A binder for this site must grip a surface rich in proline, glycine and threonine, with exposed backbone and scattered charges. How should it divide its side chains between nonpolar contact and polar pairing? The target is a quercetin dioxygenase-like cupin family protein from Actinomycetes, and the binder is a 66-residue minibinder. Every structure and outcome here is computed by modelling the complex, and none is measured.

Target: MQIVRAAERRTSTTPNATMTTLASPTLGGAQSSLWLVEMPAGIRGPEHSFAGEIVWSLTAGSGIVRVGEVESPLEAGDTVVIPAGELRQFTAGSTGFSGVVTVREGEAFLGDGSSAGVPPWVA

Starting binder: DELLEELLGEAEDPEEARDEKWAVLYYMLSRGALRPGASPERRQEVLREAVEAVREQRERRRAARR

In silico complex, binder last:
């Protein structure tokens, strides 16, 4: 059993969002990665996919998730399950967006199919 | 790209360079600049914006350590 204490959490910030890693292969030796995401009001996230299935559960605020040409609204309490390899883009609503995210295989892919590697908050 | 190379060359260590490369990438992806239909002019414009945003975050991080 491995416990990741709150003080050990790793925070990564980009212009799009703040991610707080809760567990990952390098944090607690987890096979899956688990992190908090916070997106400021109106901010558009990246369009990309992961090698594994990714699950986003909204804990506060609202937003949309886009897959292809279809946009779906999300509110706090909603959970979205995105299959491995599916390109998606999240956009925070007017009050911002907070969530808990988990992925089994954290290699990220661009829309052209090329690998970007594993993001620092996932690794 | 010269803008990206200049930014990453100013990083304090390899870890900062890695993190900032990802930040630029994610900014570009969020703006649709790497979509197949994006023009070279659009990509360069968004890259300039991304580098500027990442430099601002870098300065905030460094100021918080001082």

Each candidate changes the incumbent, the best binder so far, and is compared with it.

## Candidate 1

The binder's Leu25 grazes the target's Leu110 and Ala116, while its Gln57 touches Thr14 and Pro15 and hydrogen-bonds to the Thr14 backbone. What follows from changing leucine 25 to methionine and glutamine 57 to leucine?

Prediction: Affinity increases, and both changes are kept. Met25 rests on Ala116, and Leu57 covers the target's Thr13 through Pro15. Broader nonpolar contact may outweigh the lost hydrogen bond, though neither change is isolated.

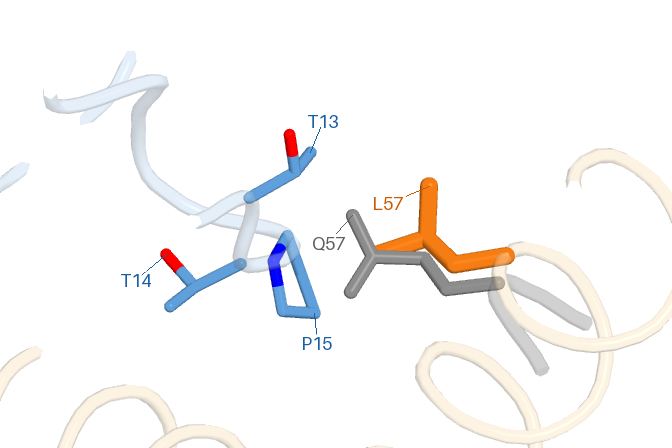
Glutamine 57 to leucine beside Thr13, Thr14 and Pro15, with the old side chain gray, the new orange and target residues blue. In every panel, a dashed line is a polar contact in that particular model; the discussion ignores those that don't recur across predictions.

## Candidate 2

The binder's Tyr26 lies against the target's Pro46, His48 and Trp121, hydrogen-bonding to His48. What about tyrosine 26 to serine?

Prediction: The candidate binds more tightly and becomes the incumbent. Ser26 touches the target's Thr14, and the binder's Asp19 gains contact with Pro120. Perhaps removing the ring lets the helix seat better.

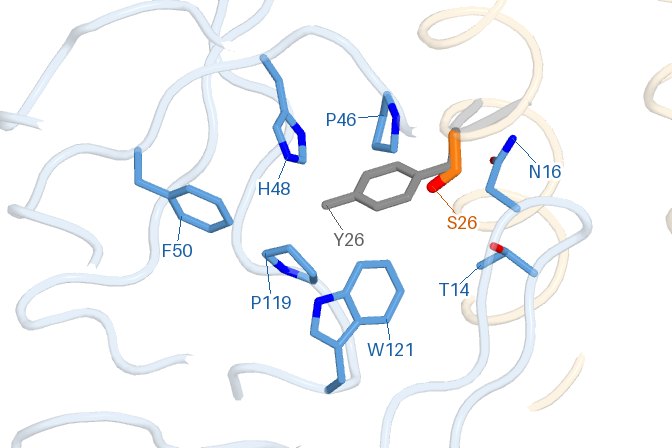
Tyrosine 26 to serine near the target's Thr14, Pro46, His48 and Trp121.

## Candidate 3

The binder's Arg18 only brushes the target's Pro120. Does arginine 18 to tyrosine matter?

Prediction: Affinity holds steady, and the incumbent stays. Tyr18 leans on Pro120 and hydrogen-bonds to the target's Val118 backbone, without evident benefit.

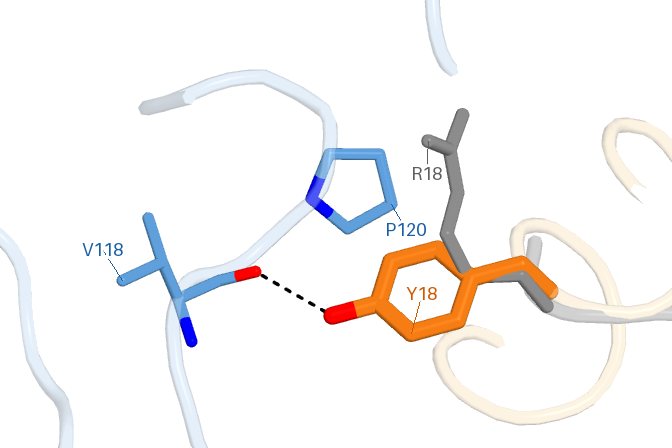
Arginine 18 to tyrosine beside the target's Val118 and Pro120.

## Candidate 4

The binder's Trp22 spans the target's Ala116 through Pro120, Arg31 lies near the target's Arg44, and Arg35 forms a salt bridge with Glu47 close to Arg66. Suppose we change tryptophan 22 to valine, arginine 31 to tryptophan and arginine 35 to histidine?

Prediction: Affinity decreases sharply, and the binder cannot be placed reliably. Losing the broad indole and the salt bridge are both plausible causes.

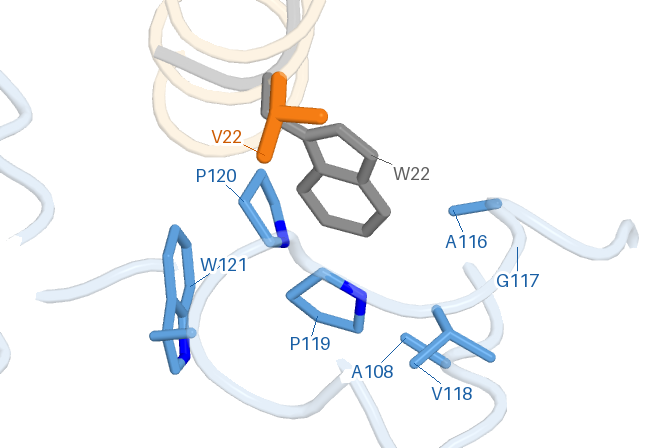
Tryptophan 22 to valine, laid onto the earlier pose, by the target's Ala116 through Trp121.

## Candidate 5

The binder's Ser26 touches the target's Thr14, Leu29 meets Pro46 and Leu110, and Ser30 sits on Gly45, hydrogen-bonding with Asn16 and, through backbone, Gln89. How about serine 26 to phenylalanine, leucine 29 to lysine and serine 30 to glutamate?

Prediction: Binding is far weaker, with no dependable arrangement. Added bulk and buried charge may both be responsible.

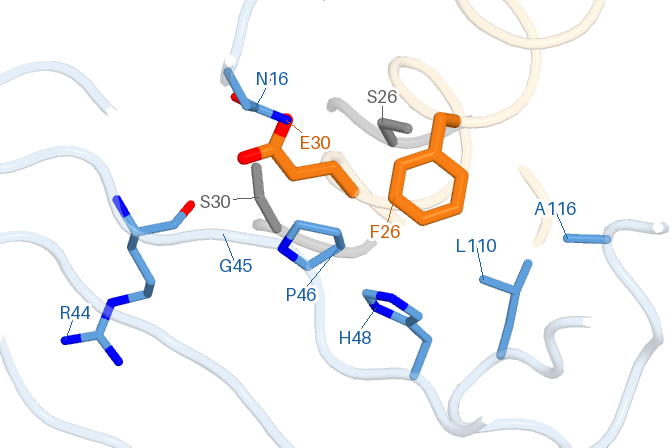
Serine 30 to glutamate and serine 26 to phenylalanine near the target's Asn16, Gly45, Pro46 and His48.

## Candidate 6

The binder's Leu7 has no lasting target contact, and Arg18 still skims the target's Pro120. What if leucine 7 to phenylalanine accompanies arginine 18 to tyrosine?

Prediction: Affinity increases, and both changes carry forward. Tyr18 again engages Pro120 and the Val118 backbone, and the binder's Arg31 is no longer near the target's Arg44. Tyr18 alone was neutral, so Phe7 seems to matter, although it makes no steady target contact that would explain why.

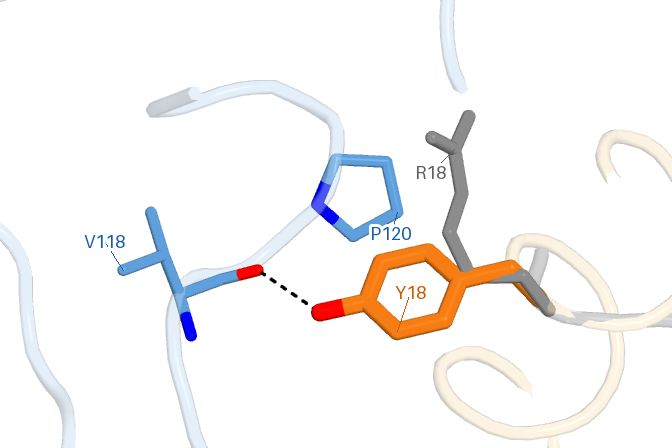
Arginine 18 to tyrosine with the target's Val118 and Pro120.

## Candidate 7

The binder's Arg31 now has no regular partner on the target. What does arginine 31 to lysine do?

Prediction: Affinity is essentially unchanged, so arginine stays. Lysine keeps the charge and likewise finds no partner.

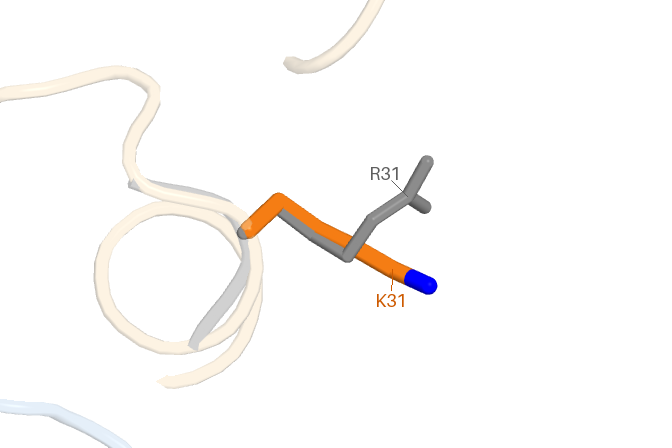
Arginine 31 to lysine, with no target residue close enough to draw.

## Candidate 8

The binder's Met25 rests on the target's Ala116, while Arg31 is unengaged. And methionine 25 to leucine with arginine 31 to lysine?

Prediction: The candidate binds about as tightly and is set aside. Leu25 touches the target's Leu110 instead, and the binder's Trp22 reaches Trp121. Either nonpolar residue seems adequate at 25.

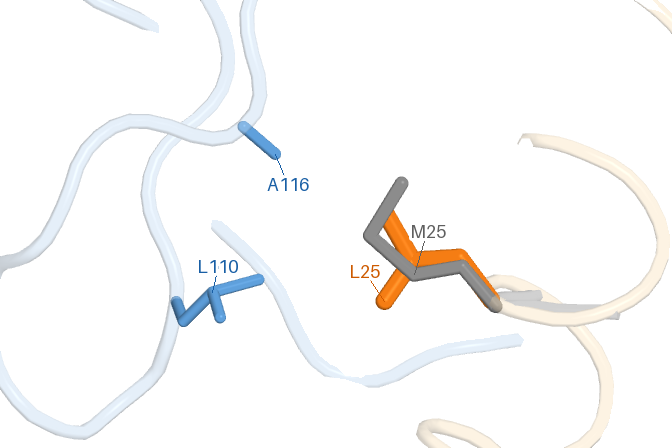
Methionine 25 to leucine near the target's Leu110 and Ala116.

## Candidate 9

Neither Arg31 nor Glu56 of the binder steadily touches the target. What comes of arginine 31 to lysine plus glutamate 56 to alanine?

Prediction: Affinity stays level, and the incumbent remains. The replacements are equally unengaged, which probably explains the indifference.

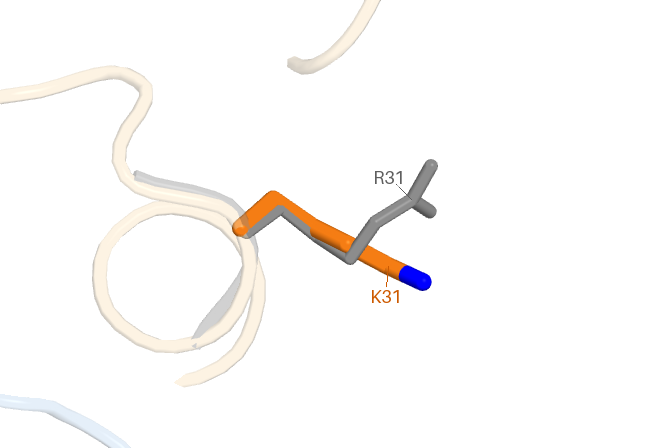
Arginine 31 to lysine, without any target residue in drawing range.

## Candidate 10

The binder's Ser26 meets the target's Thr14, Leu29 meets Pro46 and Leu110, and Ala53 meets Pro15. What happens with serine 26 to arginine, leucine 29 to phenylalanine and alanine 53 to leucine?

Prediction: Affinity decreases steeply, leaving the binder's position uncertain. Every replacement is larger, suggesting crowding, but none can be singled out.

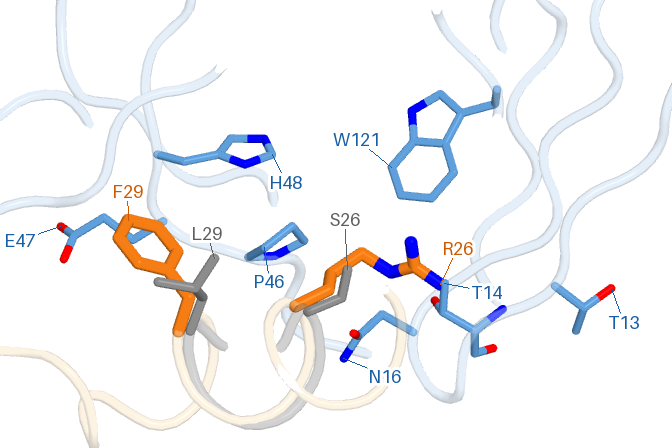
Leucine 29 to phenylalanine and serine 26 to arginine, laid onto the earlier pose, near the target's Thr14, Pro46 and His48.

## Candidate 11

The binder's Leu57 covers the target's Thr13 through Pro15. How does leucine 57 to alanine fare?

Prediction: It binds more weakly and is dropped. Ala57 loses those contacts, suggesting that leucine's reach matters. Elsewhere, the binder's Trp22 touches Trp121 and its Arg31 approaches the like-charged Arg44.

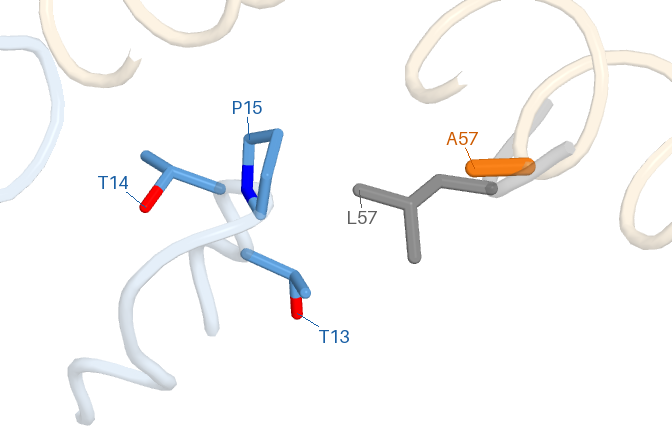
Leucine 57 to alanine beside the target's Thr13, Thr14 and Pro15.

## Candidate 12

The binder's Asp19 touches the target's Pro120, while Gly9 and Arg31 lack steady contacts. What of glycine 9 to alanine, aspartate 19 to glutamine and arginine 31 to lysine?

Prediction: Affinity increases, making this the incumbent. Gln19 keeps Pro120 and hydrogen-bonds to the target's Ser12, and the binder's Trp22 gains Trp121. Lys31 was neutral alone, so the likelier contributors are the new bond and Ala9, which has no target partner but may steady the first helix.

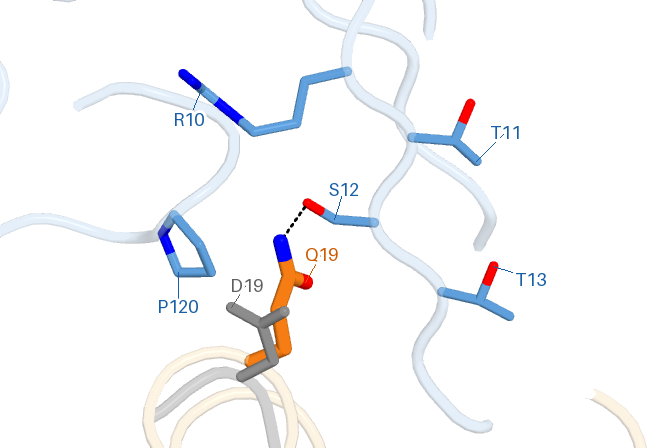
Aspartate 19 to glutamine near the target's Ser12 and Pro120.

## Candidate 13

The binder's Tyr18 engages the target's Val118 and Pro120, Ser26 touches Thr14 and Pro46, and Leu29 touches Pro46 and Leu110. Where do tyrosine 18 to lysine, serine 26 to alanine and leucine 29 to phenylalanine lead?

Prediction: Binding is much weaker, and no trustworthy complex emerges. Phe29 recurs from candidate 10, making it a suspect, though it is never tested alone.

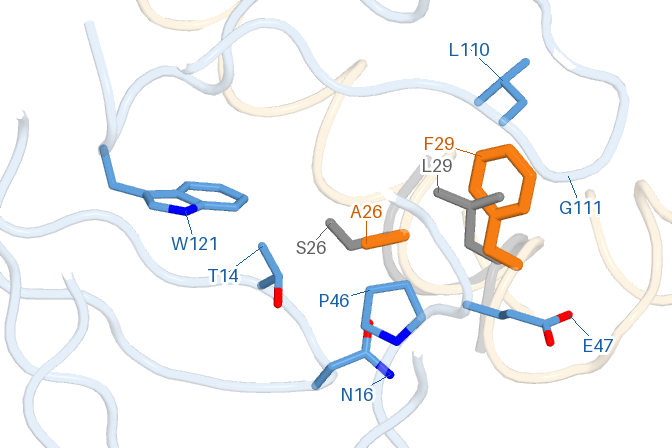
Leucine 29 to phenylalanine and serine 26 to alanine near the target's Thr14, Pro46 and Leu110.

## Candidate 14

The binder's Tyr18 hydrogen-bonds to the target's Val118 backbone, and Arg35 pairs with Glu47. What results from tyrosine 18 to histidine and arginine 35 to histidine?

Prediction: Affinity decreases, so neither is kept. His18 touches the target's Pro120 without the hydrogen bond, and His35 loses the salt bridge. Either loss could be responsible.

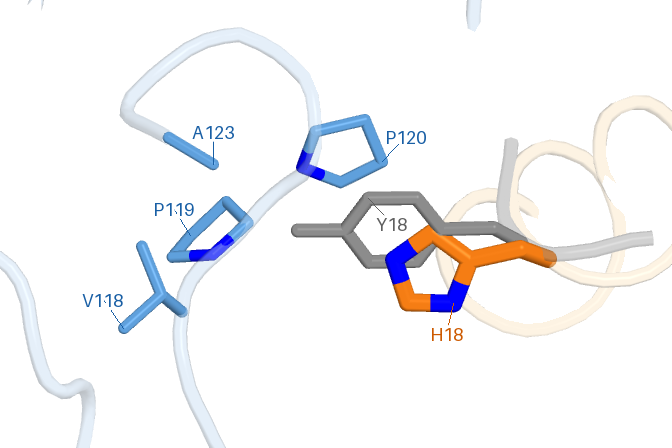
Tyrosine 18 to histidine near the target's Val118 and Pro120.

## Candidate 15

The binder's Arg35 pairs with the target's Glu47, and Val54 rests against Pro15. What about arginine 35 to serine with valine 54 to phenylalanine?

Prediction: The candidate binds far more weakly, with no reliable placement. Serine cannot form a salt bridge, and phenylalanine may crowd Pro15.

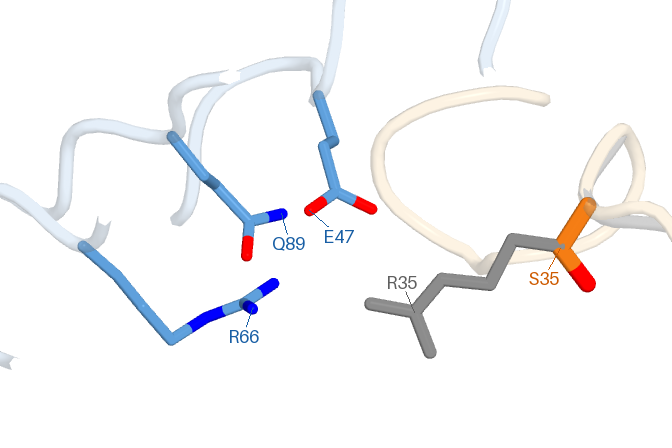
Arginine 35 to serine near the target's Glu47, Arg66 and Gln89.

## Candidate 16

The binder's Tyr18 lies on the target's Pro120, bonded to the Val118 backbone. How does tyrosine 18 to glutamate compare?

Prediction: Affinity decreases, and tyrosine stays. Glu18 loses the bond and scarcely reaches Pro120. Arginine once matched tyrosine with similarly little contact, so the negative charge may be part of the cost.

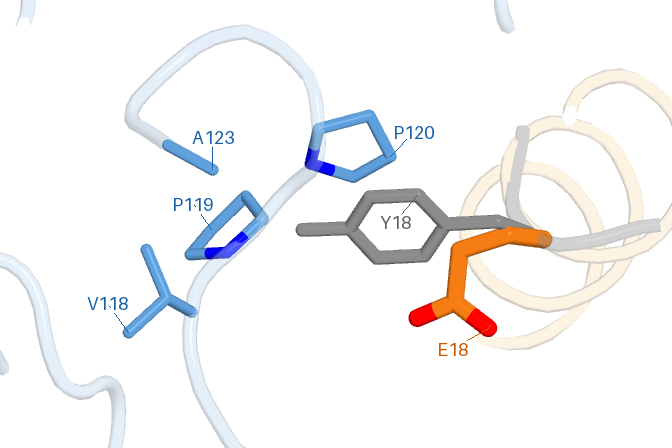
Tyrosine 18 to glutamate near the target's Val118 and Pro120.

## Candidate 17

The binder's Gln19 touches the target's Pro120 and hydrogen-bonds to Ser12, while Arg35 pairs with Glu47. What follows from glutamine 19 to glutamate and arginine 35 to lysine?

Prediction: Binding is weaker, and the incumbent stands. Lys35 keeps the salt bridge, but Glu19 loses Ser12, and the binder's Trp22 loses the target's Gly117. That points tentatively to position 19.

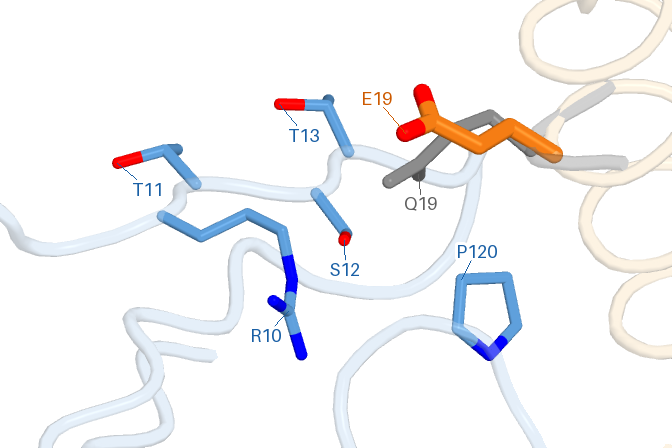
Glutamine 19 to glutamate near the target's Ser12 and Pro120.

## What the target wants

Candidate 12 is the best overall, with a confidently modelled interface, and is predicted to bind far more tightly than the starting binder.

Final binder: DELLEEFLAEAEDPEEAYQEKWAVMSYMLSKGALRPGASPERRQEVLREAVEAVRELRERRRAARR

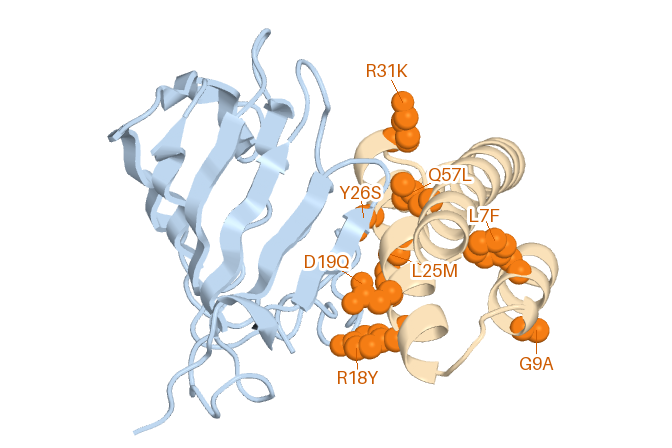
The final complex, with the target pale blue, the binder pale orange and side chains that differ from the start as orange spheres.

The predictions favor nonpolar cover of the target's prolines: the binder's Trp22 along Ala116 through Trp121, Leu29 on Pro46 and Leu110, and Ala53, Val54 and Leu57 around Pro15. Binder position 25 accepts methionine or leucine, and position 26 prefers serine to tyrosine. The favored polar links join the binder's Tyr18 to the Val118 backbone, Gln19 to Ser12, Ser30 to Asn16 and Arg35 to Glu47.

They argue against alanine at binder position 57 and glutamate at 18. On evidence from combined changes only, they also discourage shrinking Trp22, adding bulk at 29, 30, 53 or 54, placing an acid at 19, and removing the positive charge at 35.